# Design review: a minibinder for a Haloarcula cupin domain

The target is a cupin type-2 domain-containing protein from Haloarcula: MGYHHFAVDDIEPTPDRPSVQRSISDAAGLDNAAVNVYEVAPGDDIPLAYHYHDDQEELFYVLSGTLAVETPEGTYEVDENEVFVVEPDSPQRAHNPESATESVKTIVIGAPAVDDVHPYDPE

The starting design is a 66-residue helical minibinder: QLSDAELRKKLSEEFQIFARVYEKSSKPQPSAEALISAITAGLEDDKSDPRELYELYKKMLSLMQN

Predicted starting complex, target first:
């Protein structure tokens, strides 16, 4: 039995990431899902590069700014208070374009929490 | 379990894909650049331990995970 309450701003950023990641799931010791808050400056990616998962489902809930998500079907613009959901075997590249005028803040949930990522070369 | 030769081949193939994708997708990241350099050098060295190189590659893959 366990309950956790803390401010996201009190979580130390994960070192050496292409964007600022604060991991709720690590801070709370959760095993079933990866739950992270990202702050993404113009020109930065979440995560690093175009990829897909074998089994993991991913959900992006944008708290502020506009997240660009490249897919083989085209690019989506995910605005504040919008959700983008990625099924397994679905390549995507989420990023904040270099041309953007503001950072993106988004919560990203990946379930199950498995190491099943593969790089995807769109060309 | 993969042999050393099989693991080196698998690592080389996967790493080449990652390197191309990384080149196209984002600003240079110091941690990614360091890992790419180390893995590249290791794959060119026949005496390197492919299991150590694969651990470095897994660290690099963590940058693509949520």

All structures and binding outcomes here are computed, and none is measured.

The site combines strands and loops. The binder's first helix lies against target residues Leu48 to Tyr50 and Pro119 to Asp121, and the loop after it passes target Asp44 and Arg93. The second helix meets target Asp16, while the third helix and tail run past target Arg17, Asp115 and Val117 toward Asn36 and Tyr38. Each mutant is compared with its parent, the best design up to that point.

## 1. Ala19Val/Ser25Met/Leu53Ile

Binder Ser25, in the loop after helix 1, rests on target Arg93 and hydrogen-bonds to it through the backbone. Ala19 (helix 1) and Leu53 (helix 3) make no lasting target contact.

Predicted binding is better than the starting design's, and this mutant becomes the parent. Met25 lies against target Tyr50 and Pro122, while Val19 and Ile53 stay off the interface. Hydrogen bonds also appear from binder Glu14 to target His118 and between the backbones of binder Met64 and target Ala49. Methionine plausibly suits those nonpolar rings, but the three edits share the credit.

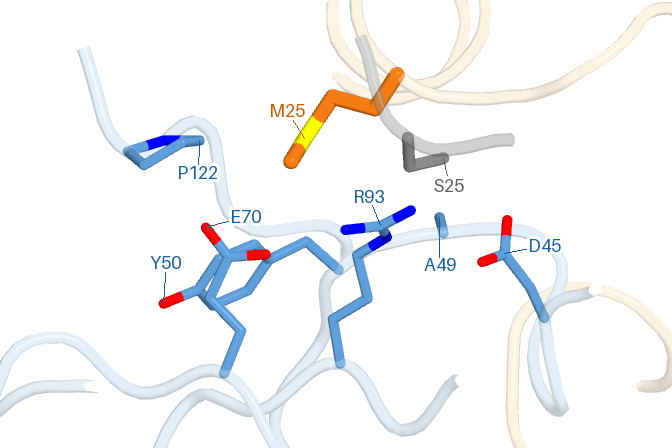
Ser25Met near target Tyr50, Arg93 and Pro122, with the old side chain gray, the new one orange and target residues blue. In every panel, a dashed line is a polar contact in that particular model; the text follows the consensus of the predictions, so the two can differ.

## 2. Asn66Trp

The binder's last residue, Asn66, sits against target Ile46 and Phe60 and hydrogen-bonds to Glu58.

The model classes this mutant as affinity-lowering, so the parent stays. No reliable placement emerges for it. The indole may be too large for this recess, although that remains a guess without a trustworthy structure.

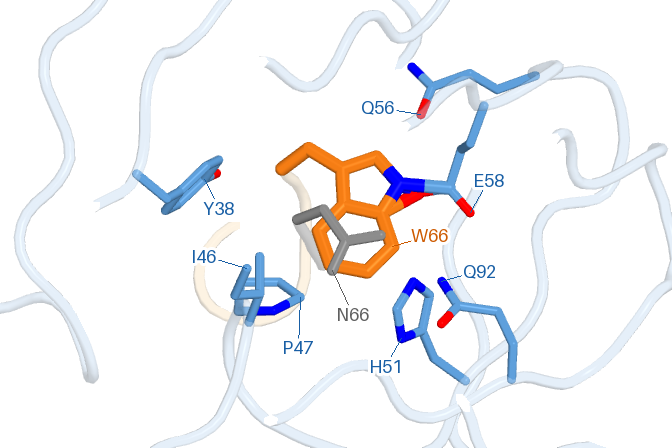
Asn66Trp with target Tyr38, Ile46, His51 and Glu58.

## 3. Met60Ile

Binder Met60, in helix 3, has no persistent contact with the target.

According to the model, the edit likely enhances binding, and it is carried forward. Ile60 also stays off the target, and the backbone hydrogen bond between binder Met64 and target Ala49 disappears. The contacts do not explain the gain, which could come from packing within the binder.

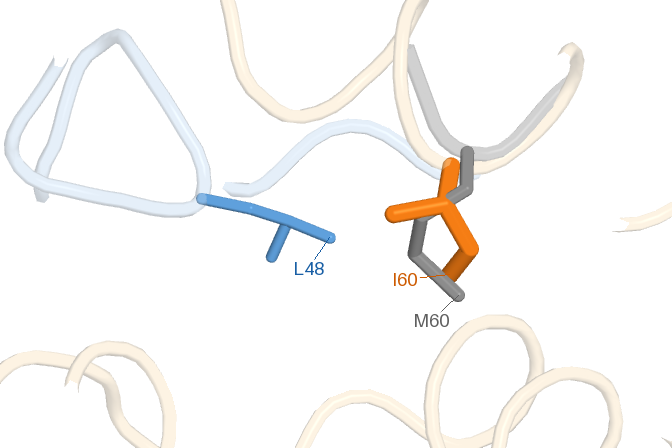
Met60Ile with target Leu48.

## 4. Ser62Lys

Binder Ser62, late in helix 3, hydrogen-bonds through its backbone to target Arg17.

This mutant is predicted to outperform the parent and takes its place. Lys62 keeps the backbone bond and reaches target Asp115, lying against it and forming a salt bridge. The likely benefit is a charge pair that serine cannot supply.

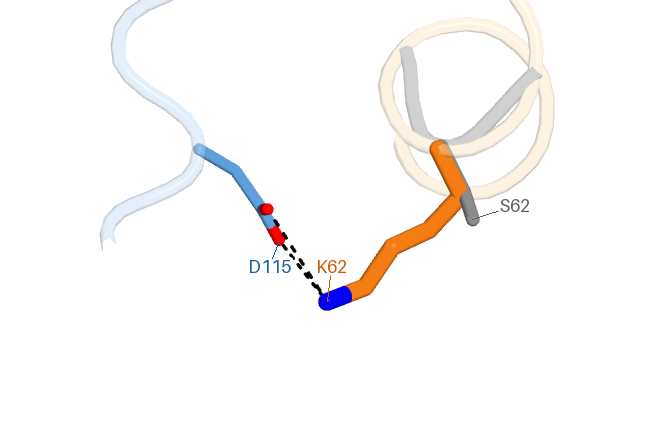
Ser62Lys with target Asp115.

## 5. Met25Asn/Gln29Glu/Ser31Lys

In the parent, binder Met25 leans on target Arg93, loop residue Gln29 on target Pro18 and Leu48, and Ser31 of helix 2 on target Asp16.

Predicted affinity holds about steady, and the parent is retained. Glu29 and Lys31 keep the same partners, while Asn25 only grazes target Asp45 and Arg93. Either these positions tolerate the swaps or gains and losses cancel.

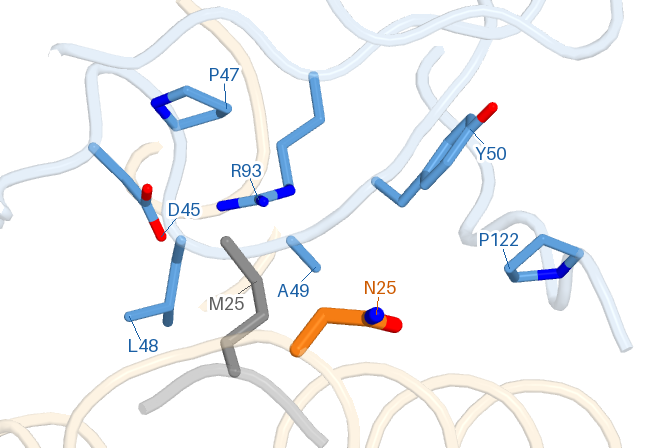
Met25Asn with target Asp45, Tyr50, Arg93 and Pro122.

## 6. Tyr22Val

Binder Tyr22, in helix 1, covers target Leu48.

Modelled binding is far worse than the parent's, and the edit is dropped. Val22 makes no stable target contact. Binder Met25 also leaves target Arg93 and Lys62 stops packing on target Asp115, although Asn66 gains contacts with target Asn36 and Val108. Valine is probably too short to shield the leucine as an aromatic ring does, and it is less comfortable in a helix.

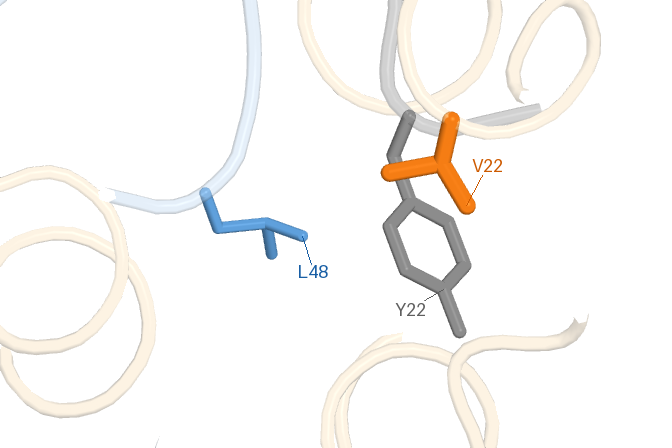
Tyr22Val with target Leu48.

## 7. Val21Phe

Binder Val21, in helix 1, nestles against target Ala49, Tyr50 and Asp121.

The computed result is strongly affinity-lowering, so the parent stands. Phe21 retains Ala49 and Tyr50 but trades Asp121 for target Arg93, which binder Met25 vacates. Binder Ile17 and Met64 gain contacts, while Ala32 loses target Leu48 and Leu63 loses target Arg17. This rearrangement suggests that the ring is too bulky for the space.

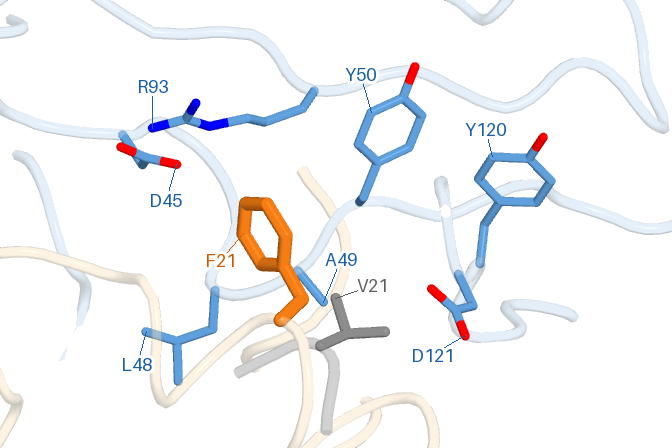
Val21Phe with target Ala49, Tyr50, Arg93 and Asp121.

## 8. Glu14Tyr/Met25Trp/Ala32Ile

Binder Glu14, in helix 1, hydrogen-bonds to target His118. Met25 touches target Arg93, and Ala32 of helix 2 touches target Leu48.

The model indicates that these edits likely diminish binding by a wide margin, and none is kept. Tyr14 gives up the hydrogen bond and merely brushes target Pro119. Trp25 spreads over target Tyr50, Arg93 and Pro122, and Ile32 stays on Leu48. Binder Gln29, Ser31 and Lys62 lose packing, while Val21 and Asn66 gain contacts. Crowding or the lost bond could be responsible.

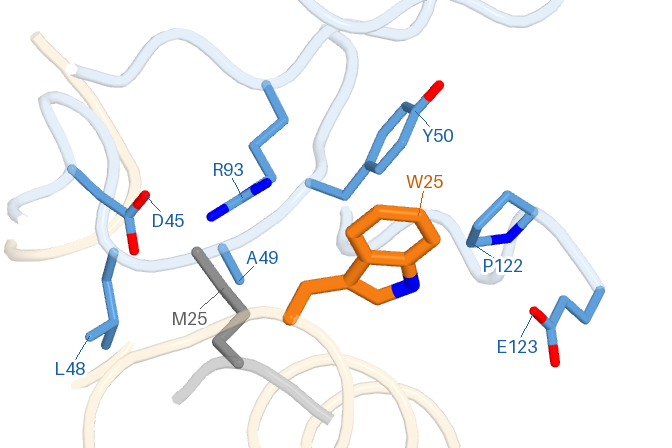
Met25Trp with target Tyr50, Arg93 and Pro122.

## 9. Met25Ile

Binder Met25, the loop residue resting on target Arg93, now changes alone.

The mutant is expected to underperform the parent and is set aside. Ile25 reaches target Tyr50 and Pro122 as well as Arg93. Further away, binder Met64 exchanges target His51 and His118 for Ala49, Lys62 loses its packing on target Asp115, and Asn66 gains hydrogen bonds. Hydrophobicity alone seems insufficient at position 25, where an unbranched side chain may fit more easily.

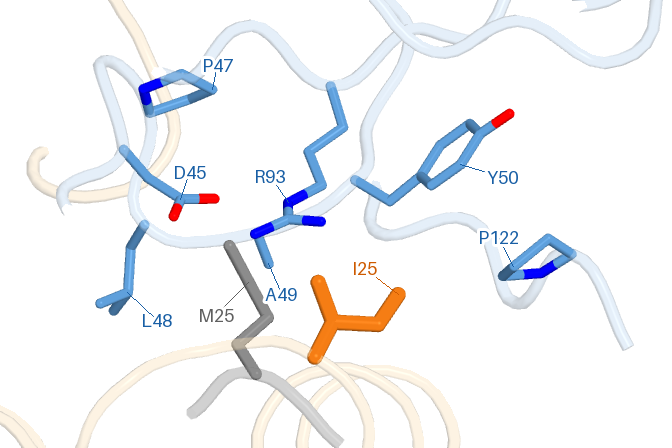
Met25Ile with target Tyr50, Arg93 and Pro122.

## 10. Glu14Asn/Lys27Gln/Tyr57His

Binder Glu14 hydrogen-bonds to target His118, loop residue Lys27 forms a salt bridge with target Asp44, and Tyr57 of helix 3 skims target Pro119.

Predicted affinity declines sharply, leaving the parent in place. Asn14 and His57 have no lasting target contact, and Gln27 only grazes target Gly43, Asp44 and Glu98. Binder Met64 also slips off target His51. Losing both the hydrogen bond and the salt bridge is a plausible cause, though their shares cannot be separated.

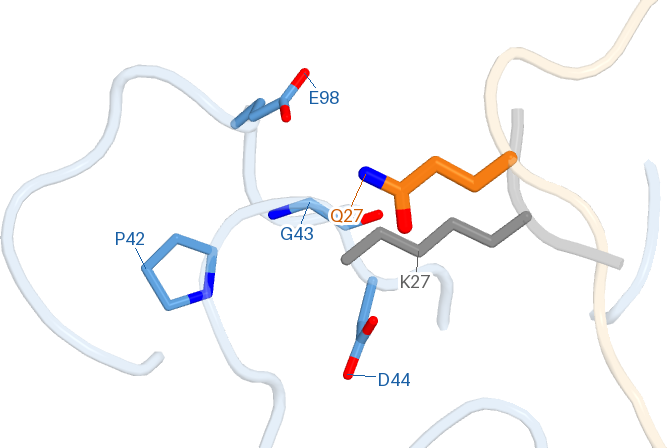
Lys27Gln with target Gly43, Asp44 and Glu98.

## 11. Met64His

Binder Met64, at the end of helix 3, lies among target His51, Val117, His118 and Pro119, with a backbone hydrogen bond to His51.

Binding is predicted to be much worse than the parent's, so methionine stays. His64 keeps His51 and Val117 but leaves His118 and Pro119 for target Pro47 to Ala49, hydrogen-bonding to His51 and the Leu48 backbone. Binder Lys62 and Leu63 change their hold on target Arg17, and Ala32 loses Leu48. The new polar bonds apparently cannot replace a flexible, nonpolar fit.

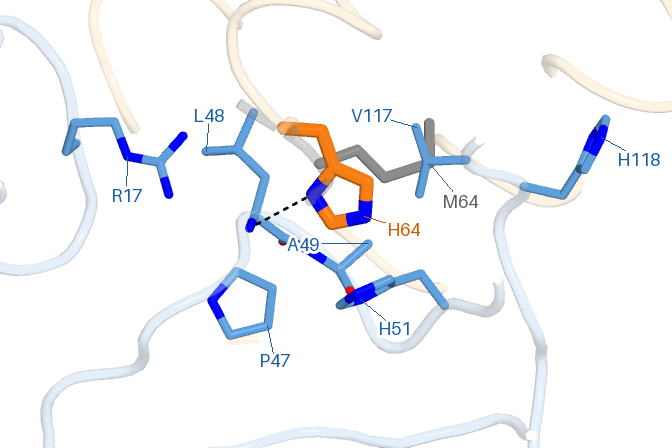
Met64His with target Leu48, His51, Val117 and His118.

## 12. Asn66His

In the current parent, the binder's terminal Asn66 touches target Ile46, Glu58 and Phe60. It hydrogen-bonds to Glu58 and, through its backbone, to target Tyr38.

The prediction marks this mutant as affinity-lowering, and it is not adopted. His66 preserves those interactions, adds a backbone bond to target Asn36, and also touches target Pro47, His51, Ala94 and Val108. The richer contacts do not explain the decline, though burying a larger polar ring may carry a cost.

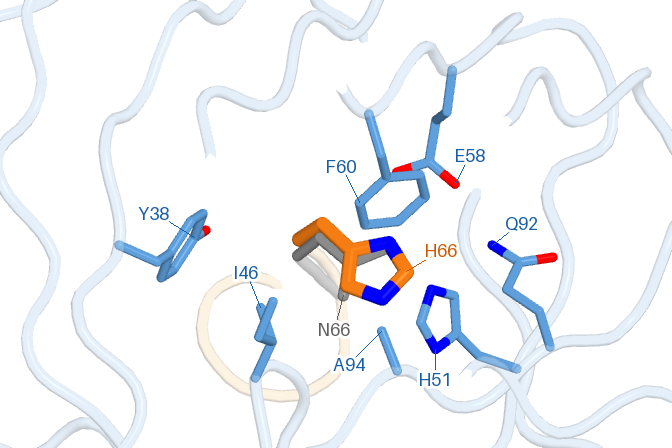
Asn66His with target Tyr38, His51, Glu58 and Phe60.

## 13. Asn66Val

This edit puts a nonpolar side chain in place of binder Asn66, the hydrogen-bond partner of target Glu58.

By the model's account it likely diminishes binding, and the parent remains. Val66 fits against target Ile46, Pro47, Glu58, Phe60 and Val108, with backbone bonds to Asn36 and Tyr38, but its side chain cannot bond to Glu58. That loss may matter, although histidine keeps the bond and also falls short, so shape probably counts too.

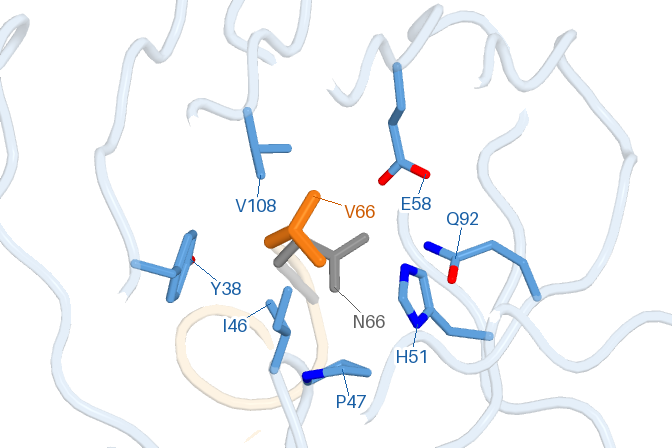
Asn66Val with target Ile46, Pro47, Glu58 and Val108.

## 14. Arg20Asp/Lys27Arg/Asn66Ser

Binder Arg20, in helix 1, forms a salt bridge with target Asp121, as Lys27 does with target Asp44. Asn66 bonds to target Glu58 and Tyr38.

This combination is computed to underperform the parent and is discarded. Asp20 puts a negative charge beside Asp121. Arg27 preserves its salt bridge and adds a bond to the target Gly43 backbone. Ser66 keeps its hydrogen bonds but packs only on target Phe60. Charge repulsion is a natural suspect, though the smaller terminal residue may contribute.

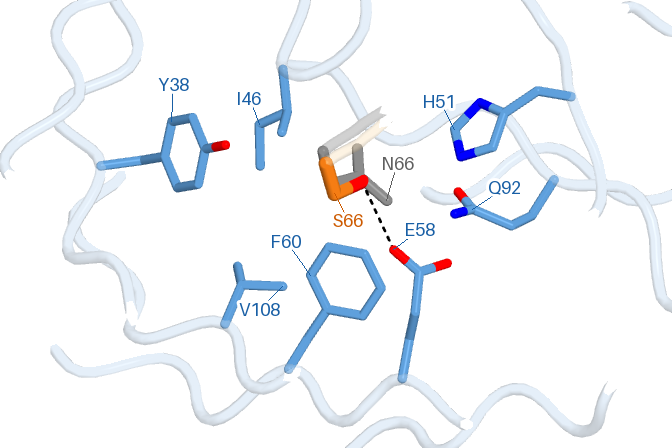
Asn66Ser with target Tyr38, Glu58 and Phe60.

## 15. Met25Tyr/Lys27Leu/Leu61Tyr

Binder Met25 rests on target Arg93, Lys27 pairs with target Asp44, and Leu61 of helix 3 touches target Val117.

Modelled affinity falls steeply, and the parent is unchanged. Tyr25 contacts Arg93 and target Pro122, and Tyr61 remains on Val117. Leu27 cannot form the salt bridge and hardly reaches target Gly43 and Asp44. As in mutant 10, a large drop accompanies loss of this charge, but the two new rings could also be at fault.

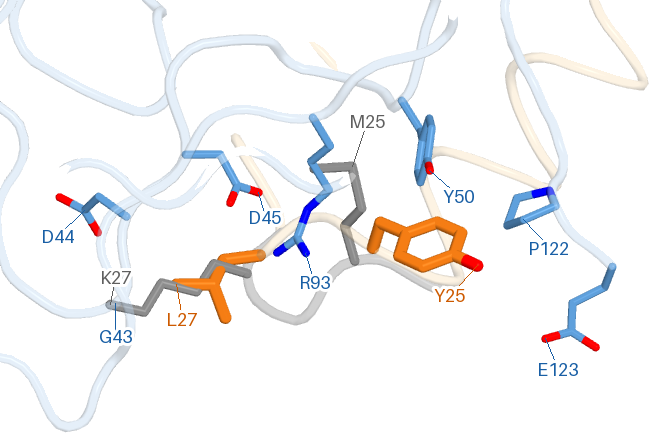
Met25Tyr and Lys27Leu with target Asp44, Arg93 and Pro122.

## 16. Tyr22Arg/Met64Gly/Gln65Gly

Binder Tyr22 covers target Leu48, and Met64 lies among target His51 and Val117 to Pro119. Tail residue Gln65 touches target His53 and Val117 and hydrogen-bonds to Asp115 and, through its backbone, Arg17.

Predicted binding is far worse than the parent's, and the edits are abandoned. The model cannot place this mutant with confidence. Removing two side chains probably loosens the tail, and arginine seems a poor cover for leucine. This fits the single edits at positions 22 and 64, but says little about Gln65 alone.

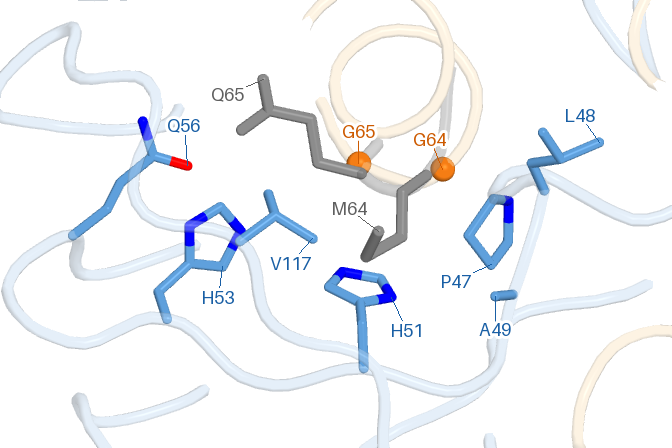
Met64Gly and Gln65Gly with target His51, His53 and Val117.

## 17. Val21Ser

Binder Val21 sits against target Ala49, Tyr50 and Asp121, with no side-chain group able to hydrogen-bond.

The model rates the edit as affinity-enhancing, and this mutant becomes the parent. Ser21 hydrogen-bonds to the backbones of target Tyr50 and Tyr120. Nearby, binder Ile17, Arg20 and Lys24 gain packing on target Tyr120, Asp121 and Pro122, respectively. Lys62 loses its packing on target Asp115, and Gln65 its bond to that residue. Together with Val21Phe, this suggests a tight space where a small hydroxyl can satisfy the target backbone and let helix 1 settle closer.

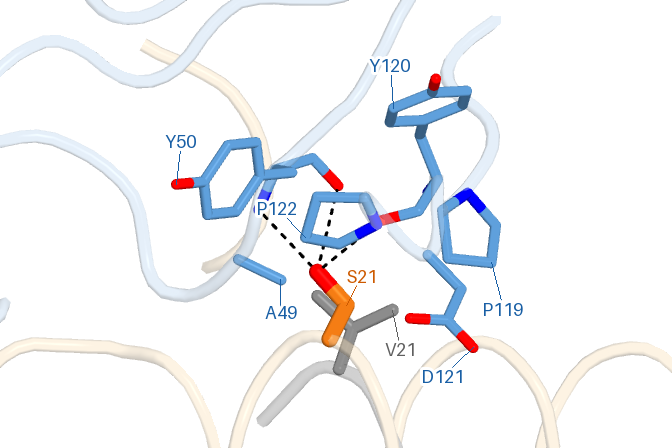
Val21Ser with target Ala49, Tyr50, Tyr120 and Asp121.

## The resulting design and what the target favors

The best design overall is mutant 17, carrying Ala19Val/Val21Ser/Ser25Met/Leu53Ile/Met60Ile/Ser62Lys. It is predicted to bind far better than the starting design, with a confidently modelled interface.

Its sequence is: QLSDAELRKKLSEEFQIFVRSYEKMSKPQPSAEALISAITAGLEDDKSDPREIYELYKKILKLMQN

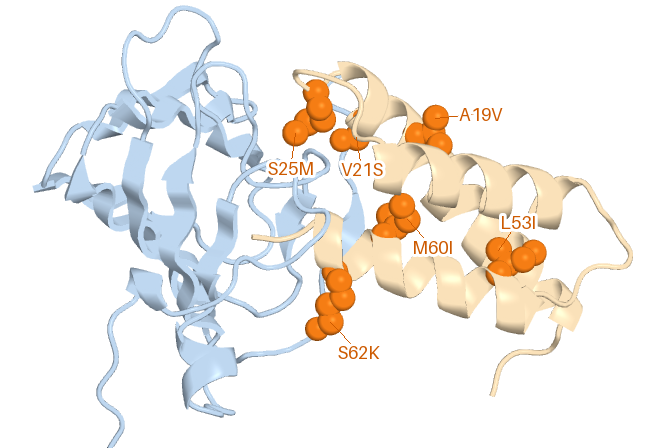
The final complex, with the target pale blue, the binder pale orange and side chains that differ from the start as orange spheres.

The predictions favor nonpolar cover for target Leu48, supplied by binder Phe18, Tyr22, Ala32 and Leu63, with Tyr22 the one tested alone. They favor flexible methionine at binder position 64, against target His51 and Val117 to Pro119. Methionine also beats isoleucine at position 25, although asparagine is tolerated in one combination. Binder position 21 does best with small, polar serine, and position 66 with asparagine beside target Glu58. Isoleucine is preferred at position 60 for reasons the interface does not reveal.

Around this core, the predictions favor positive binder residues facing target aspartates: Lys62 at Asp115, Lys27 at Asp44, and Arg20 and Lys24 at Asp121. Only Lys62 is tested in isolation, and support for binder Glu14 at target His118 likewise comes from combined edits.

The models argue against bulk at binder position 21, shrinking Tyr22, a polar ring at 64 and, less certainly, aromatics at 25 or loss of the charge pairs. Extra contacts alone do not ensure better predicted binding.